The target is a MarR-type helix-turn-helix protein, from a family best known as transcriptional regulators. The site is a mostly helical surface where nonpolar side chains lie among polar and charged ones. The binder is a nanobody, numbered sequentially along its chain. All structures and binding effects here come from computation, and none is an experimental result.

Target sequence: MARDESVRQIRSAVVRLARRLRAERPADALSGTKISVLASLLRNGTLSAGDLAQLERLQPQSLTRVLASLQADGLVTRSRDPLDRRQSVIGLTEAGLAALSADMQARERWLAKAMDVELSQDERALLARAAELMDRLADG

Starting nanobody: QVQLVESGGGLVQAGGSLRLSCAASGSLLGFNLIGWYRQAPGKQRELVAAILDLHMIHYADSVKGRFTLSRDNAKNTVYLQMNSLKPEDTAVYYCNVKGEGDYWGQGTQVTVSS

Folding the sequences together gives this model.
């Protein structure tokens, strides 16, 4: 069935391209775990350390080391949880948002160059339209 | 090179509303972080609201539920709808875009009287 072949092709292409985008990280890029933590704070706002550990599926000790590093670099804030003074409340800073933006931009820079080299203008337009469809599928 | 021009600031009573606009001289599509920052006298500049990527919107806790960030790519304009304004919202509000550069507007004053 033509539908089964196209579904398989689309899944494979998405996975392969996502893997390549992930591989185009600069040598001094933030770790994947740090990026994931920053993205969670972007999406959810300020979170307790406990809630953040649960969202990230991290052991508390692993998250503590990550947060210490992020805080030392000025990418997150840490304050006391008003409901549990022994637990931290974690927020995203302006610098943390900028770091997340820079990470995404580095990956997009490779993609933009690859599209310019490998695709015609019509093919770039087609791919942009396909991305709209992929967004609909992801939201559905 | 992109120039940013903010408008819509002014004096408003507490509980009132203002809509800030930031018009860019060129396309905003080259920028993956677009947002509003504010600075009150004697305080550090702080993030108010930003769009990361195409659709991930972040609000500072102090404005969540009261402010709404939106963009119109056809007009190269970013908006900040500010409702239920408080004297604590008094500040100069700056538009910023980051991506193929890092550009700031000159700012627009918002003053909320008690």
């Amino acid at each position: 069935m033509a539908r089964d072949e196209s579904v398989r092709q689309i899944r494979s292409a998405v996975v392969r391209l996502a893997r390549r985008l992930r591989a185009e990280r600069p040598a001094d890029a933030l770790s994947g775990t740090k990026i994931s933590v920053l993205a969670s704070l972007l999406r959810n706002g300020t979170l307790s350390a406990g809630d953040l550990a649960q969202l990230e599926r991290l052991q508390p000790q692993s998250l503590t080391r990550v947060l210490a590093s992020l805080q030392a670099d000025g990418l997150v804030t840490r304050s006391r949880d008003p409901l549990d003074r022994r637990q931290s409340v974690i927020g995203l800073t302006e610098a943390g948002l900028a770091a997340l933006s820079a990470d995404m931009q580095a990956r997009e820079r490779w993609l933009a160059k690859a599209m310019d080299v490998e695709l015609s203008q019509d093919e770039r337009a087609l791919l942009a339209r396909a991305a709209e469809l992929m967004d609909r599928l992801a939201d559905g | 090179q992109v120039q940013l021009v903010e408008s819509g600031g002014g004096l408003v009573q507490a509980g009132g509303s203002l809509r800030l606009s930031c018009a860019a001289s060129g396309s905003l599509l080259g920028f993956n972080l677009i947002g509003w920052y504010r600075q009150a006298p004697g305080k550090q500049r702080e993030l108010v609201a930003a769009i990361l990527d195409l659709h991930m919107i972040h609000y500072a806790d102090s404005v969540k539920g009261r402010f709404t960030l939106s963009r119109d790519n056809a007009k190269n304009t970013v908006y900040l709808q500010m409702n239920s304004l408080k004297p604590e919202d008094t500040a100069v509000y700056y538009c910023n875009v980051k991506g193929e550069g890092d550009y700031w507007g000159q700012g627009t004053q918002v003053t909320v009287s008690s």

At the outset, the binder's CDR2 residues Leu52, Asp53, Met56 and His58 cover a patch around the target's Leu42, Leu97 and Met104. In CDR1, Asn32 hydrogen-bonds to target Ser101, and Leu33 lies against target Leu97 and Ser101. The framework reaches target Thr46, Glu94 and Leu97, while CDR3 makes a backbone hydrogen bond to target Gln105. Each step substitutes binder residues in the working design, the best so far, and is judged against it.

## Step 1: Positions 52 and 53

L52H+D53E is predicted to be very harmful. Binder Leu52 normally nestles among target Leu42, Leu97, Leu100, Ser101 and Met104, surroundings that probably suit a polar histidine poorly. Glu53 also keeps a negative charge where Asp53 sits near target Glu108. The variant has no reliable placement, so the starting design stays.

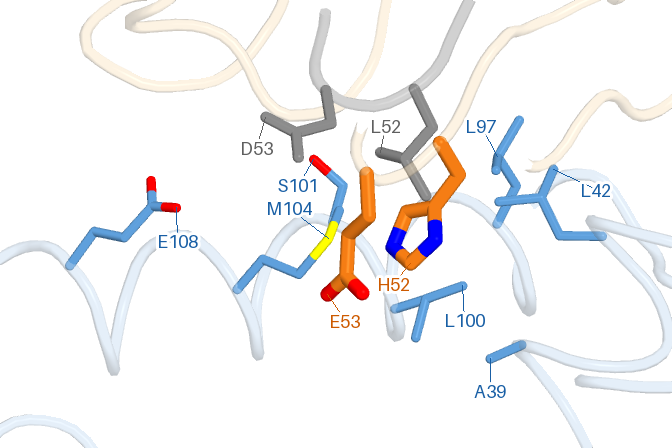
L52H+D53E near target Leu42, Met104 and Glu108, with old side chains gray, new ones orange and target residues blue. Here and below, any dashes link polar atoms that lie close in one sampled model; the description keeps to bonds found in a majority of the models.

## Step 2: Positions 32 and 52

N32K+L52I is also predicted to do great harm, leaving the binding mode uncertain. Lysine cannot readily copy binder Asn32's hydrogen bonds to the side chain and backbone of target Ser101. Isoleucine is nonpolar but branches closer to the backbone than leucine. Either could spoil the fit.

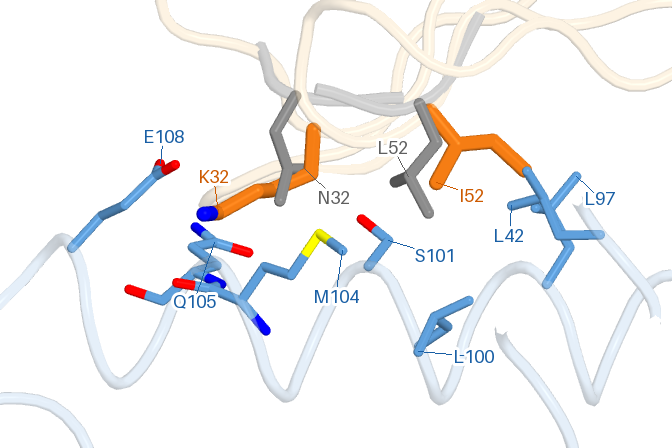
N32K+L52I overlaid on the earlier pose, near target Leu97, Ser101 and Met104.

## Step 3: Positions 30, 56, 58 and 102

G30R+M56Y+H58F+D102S is predicted to be helpful and becomes the working design. Binder Tyr56 keeps target Leu42 and exchanges Met104 for Arg43. Phe58 gives up histidine's contacts with target Leu42, including a backbone hydrogen bond, and rests on Leu92 and Leu97.

Binder positions 30 and 102 make no lasting contact, and Asn32, Tyr37 and Leu47 lose some packing. The aromatic rings plausibly suit this leucine-rich surface, though no substitution can be credited individually.

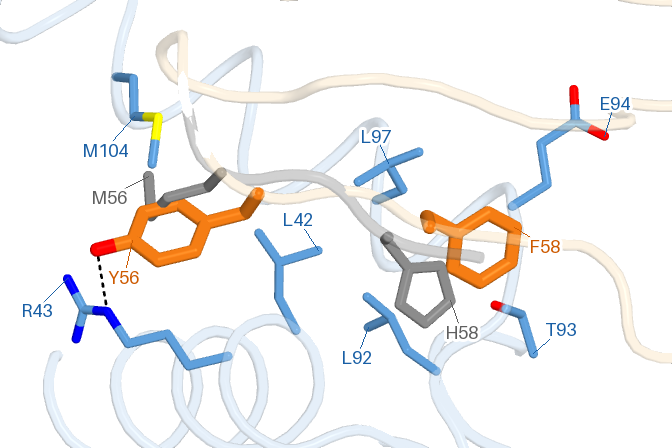
M56Y+H58F beside target Leu42, Arg43, Leu92 and Leu97.

## Step 4: Positions 53 and 58

D53K+F58A is predicted to be severely harmful, with no dependable pose. Lysine might complement target Glu108, but alanine removes the ring covering target Leu92 and Leu97. Any electrostatic benefit is evidently insufficient.

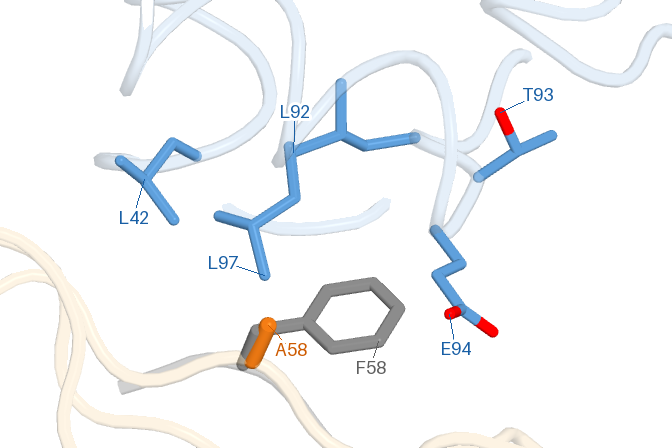
F58A overlaid on the earlier pose, near target Leu92 and Leu97.

## Step 5: Positions 52 and 58

For L52W+F58L, the prediction is strongly harmful. Binder Trp52 retains most of leucine's partners but loses target Leu97, while Leu58 leaves target Leu92 and Leu97 for Leu42. The nanobody shifts, perhaps to accommodate the bulky indole. New contacts, including one to target Asp135, do not compensate.

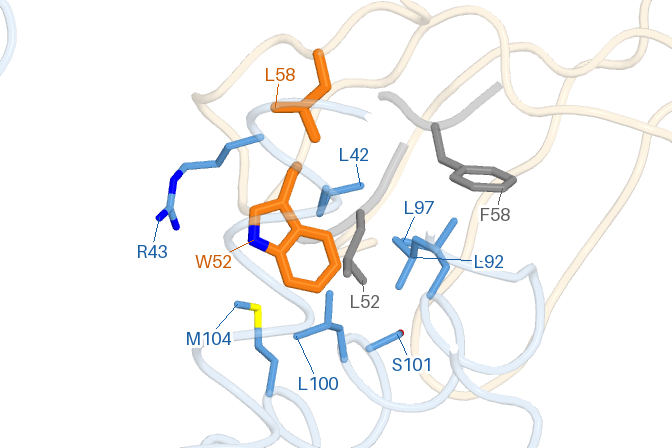
L52W+F58L among target Leu42, Leu92, Leu97 and Met104.

## Step 6: Positions 53 and 58

D53I+F58L is predicted to be very harmful and cannot be placed with confidence. Isoleucine removes the like charge near target Glu108 and seems a reasonable neighbour for Met104. However, aspartate may help shape the loop, and leucine offers less flat surface than binder Phe58.

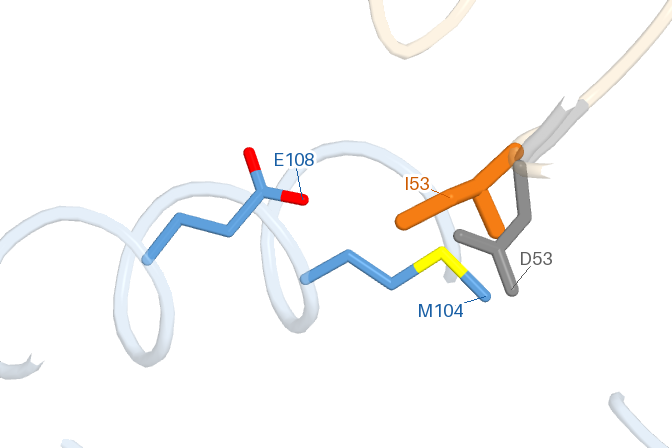
D53I overlaid on the earlier pose, near target Met104 and Glu108.

## Step 7: Positions 31 and 57

F31Y+I57P is predicted to be helpful and is carried forward. Binder residue 31 has no steady contact before or after, Pro57 only grazes target Leu42, and Leu33 loses target Ser101. These contacts do not explain the gain, although proline might stiffen CDR2. In this working design, binder Phe58 also lies against target Thr93 and Glu94.

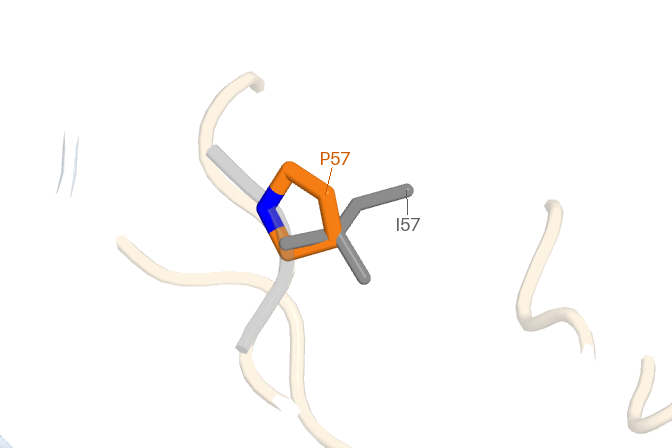
I57P, with no target residue close enough to be drawn.

## Step 8: Positions 31, 56, 58 and 99

Y31F+Y56M+F58Y+G99N is predicted to be harmful, and the working design stands. Binder Met56 keeps target Leu42 but loses Arg43, while Tyr58 gains Leu42 at the expense of Thr93 and Glu94. Binder residue 31 still makes no stable contact, and residue 99 still brushes target Gln105. Reduced coverage at the patch's edges may be the cost.

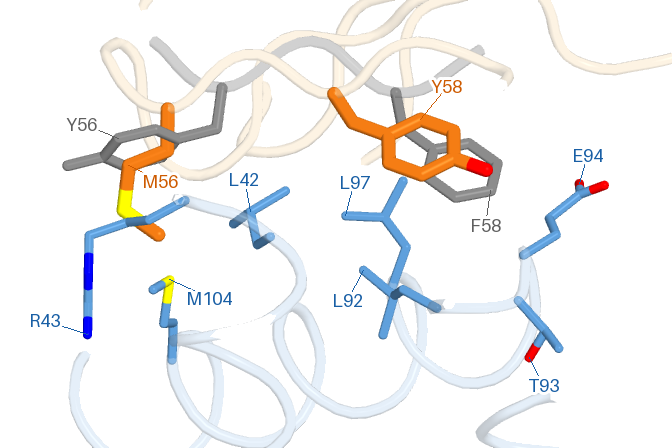
Y56M+F58Y beside target Leu42, Arg43, Thr93 and Glu94.

## Step 9: Positions 53 and 56

A large harmful effect is predicted for D53L+Y56I. Binder Leu53 keeps target Met104 without the like charge near Glu108, but Ile56 holds only Leu42, losing Arg43. Binder Phe58 loses target Thr93, while Leu33 regains Ser101 and Tyr37 hydrogen-bonds to Glu94. Losing the tyrosine ring may matter, but these modest changes hardly explain so large a drop.

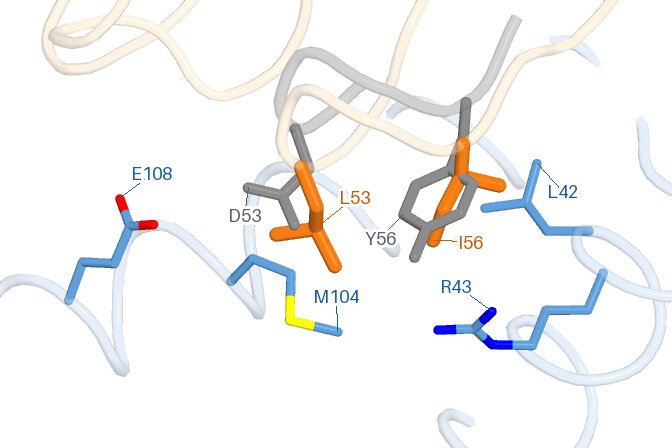
D53L+Y56I near target Leu42, Arg43, Met104 and Glu108.

## Step 10: Positions 50 and 52

A50V+L52D is predicted to be deeply harmful. Binder Asp52 keeps only a glancing contact with target Met104, probably because burying a carboxylate among leucines is costly. Val50 skims target Leu42, where alanine skimmed Leu97. The nanobody shifts, gaining CDR1 contacts while its Leu47, Asp53 and Tyr56 lose packing.

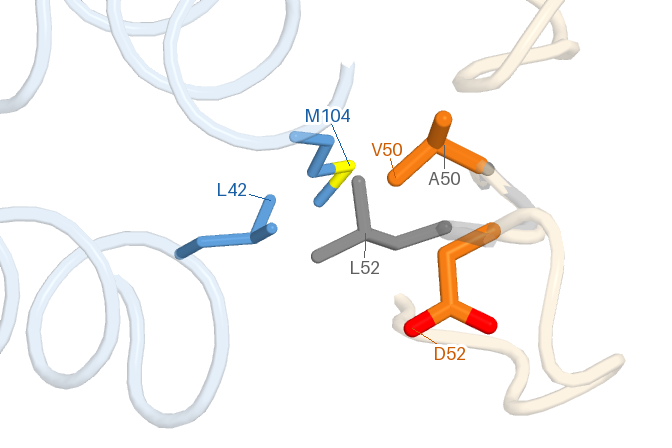
A50V+L52D near target Leu42 and Met104, with the old binder overlaid on the new pose.

## Step 11: Positions 50 and 52

The prediction for A50S+L52Y is very harmful, and no trustworthy pose emerges. Serine adds polarity near target Leu97, while tyrosine may be too long and rigid for the space binder Leu52 fills.

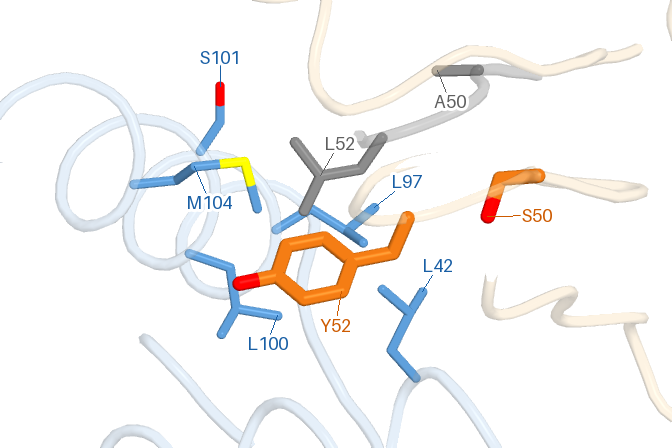
A50S+L52Y near target Leu42, Leu97 and Met104.

## Step 12: Positions 33, 52, 58 and 99

L33E+L52Y+F58A+G99P is predicted to be severely harmful, leaving the placement unresolved. Binder Leu33, Leu52 and Phe58 all cover target Leu97, so adding charge, adding bulk and removing a ring probably disrupt one shared cluster. Proline also restricts the CDR3 backbone.

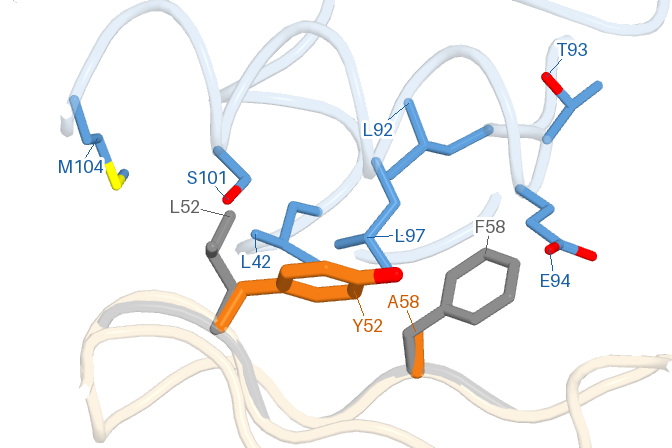
L52Y+F58A overlaid on the earlier pose, near target Leu42, Leu92 and Leu97.

## Step 13: Positions 52, 53, 56 and 58

Great harm is predicted from L52I+D53Q+Y56F+F58H, which yields no convincing pose. Each substitution looks mild, but together they alter CDR2's branching and polarity across target Leu42, Leu97 and Met104. Their individual effects cannot be separated.

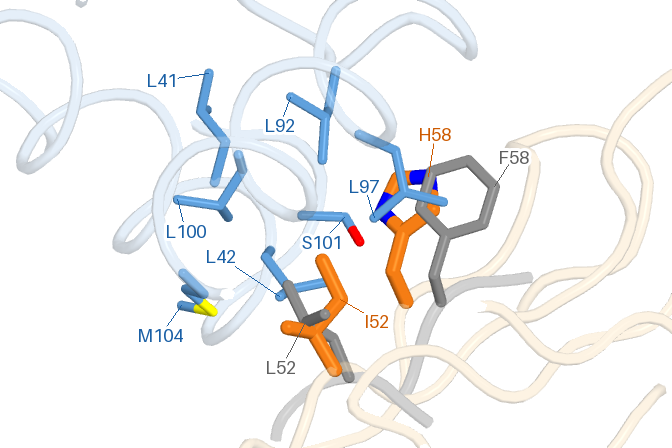
L52I+F58H near target Leu42, Leu92, Leu97 and Met104.

## Step 14: Positions 33, 52, 58 and 99

L33I+L52Y+F58N+G99D is predicted to be strongly harmful, with an uncertain binding mode. The binder's three main contacts to target Leu97 all change, and small, polar asparagine is probably a poor replacement for the ring at 58. Asp99 adds charge near target Gln105.

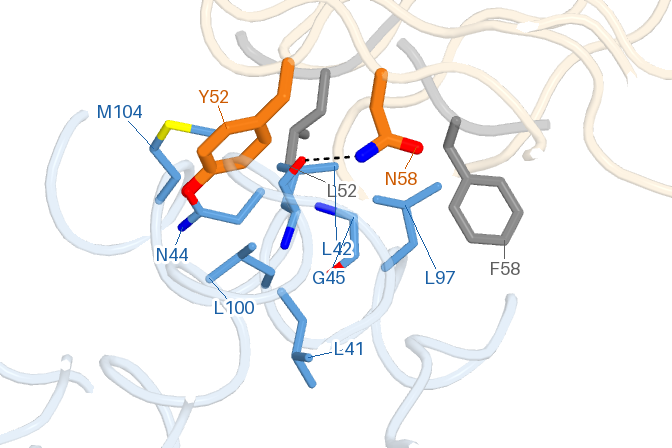
L52Y+F58N near target Leu42, Leu97 and Met104.

## Step 15: Positions 55 and 58

H55R+F58W is predicted to be helpful and becomes the working design. Binder His55 scarcely reaches target Asp135, whereas the longer, positive arginine forms a salt bridge with it. Trp58 keeps target Leu92, Thr93, Glu94 and Leu97, adds Leu42, and hydrogen-bonds to the Leu92 backbone. Binder Leu33 also regains target Ser101.

Indole offers both a broad face and a hydrogen-bond donor, which seems well suited here, but the gain belongs to the pair.

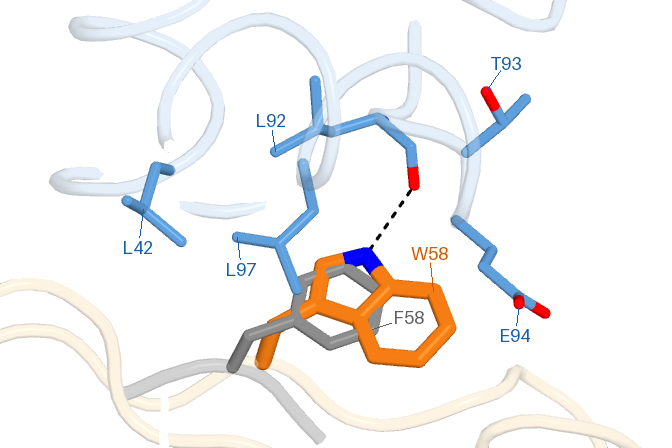
F58W beside target Leu42, Leu92, Thr93, Glu94 and Leu97.

## Step 16: Positions 52 and 99

L52E+G99L is predicted to be very harmful, and the variant finds no reliable pose. Like aspartate before it, glutamate probably fares badly in the nonpolar surroundings of binder Leu52. Leucine at 99 adds bulk where glycine only brushes target Gln105.

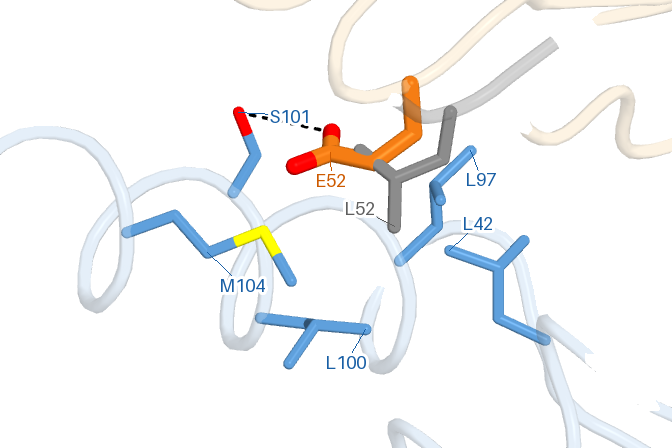
L52E among target Leu42, Leu97, Leu100 and Met104.

## Step 17: Positions 52, 55, 56 and 58

For L52I+R55I+Y56M+W58Y, the predicted effect is severely harmful, with no dependable placement. Binder Ile55 cannot form a salt bridge with target Asp135, Met56 lacks the ring that met Arg43, and Tyr58 is smaller than the indole it replaces. Reshaping Leu52 may compound these losses.

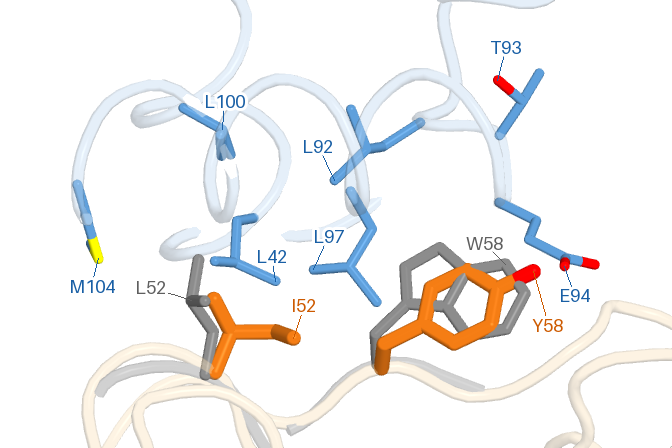
L52I+W58Y overlaid on the earlier pose, near target Leu42, Leu92 and Leu97.

## Step 18: Positions 98 and 99

K98I+G99Y is predicted to do great harm and leaves the pose undetermined. Binder Lys98 and Gly99 only graze target Gln105, so their contacts explain little. Larger nonpolar surfaces may crowd this edge, or CDR3 may depend on glycine's flexibility.

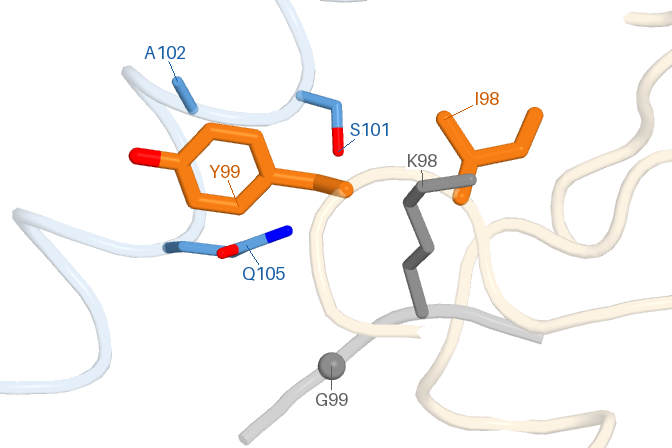
K98I+G99Y overlaid on the earlier pose, near target Ser101, Ala102 and Gln105.

## What the target wants

The best design is that of step 15, carrying G30R+F31Y+H55R+M56Y+I57P+H58W+D102S relative to the start. It is predicted to be far better than the starting nanobody, and its interface is modelled with confidence.

Final nanobody: QVQLVESGGGLVQAGGSLRLSCAASGSLLRYNLIGWYRQAPGKQRELVAAILDLRYPWYADSVKGRFTLSRDNAKNTVYLQMNSLKPEDTAVYYCNVKGEGSYWGQGTQVTVSS

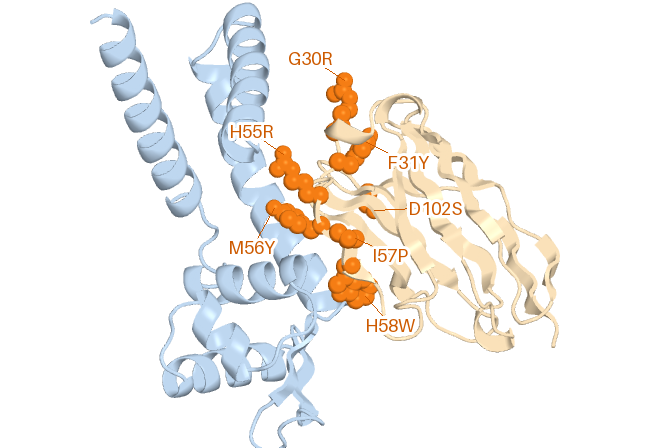
The final complex, with the target pale blue, the binder pale orange and side chains that differ from the start as orange spheres.

The predictions favor a CDR2-led interface, with leucine at binder position 52 set among target Leu42, Leu97, Leu100, Ser101 and Met104. Around it they favor tryptophan at 58, spanning target Leu92 to Leu97, tyrosine at 56 against target Leu42 and Arg43, and arginine at 55 facing target Asp135. Binder Asn32 supplies hydrogen bonds to target Ser101, Leu33 helps cover target Leu97, and Leu47 rests on target Glu94.

They disfavor larger, polar, charged or differently branched replacements for binder Leu52, nonaromatic residues at 58, and replacing Gly99. Binder Asp53 also appears worth keeping despite its proximity to target Glu108. Every substitution came with others, so these preferences are inferred from combinations.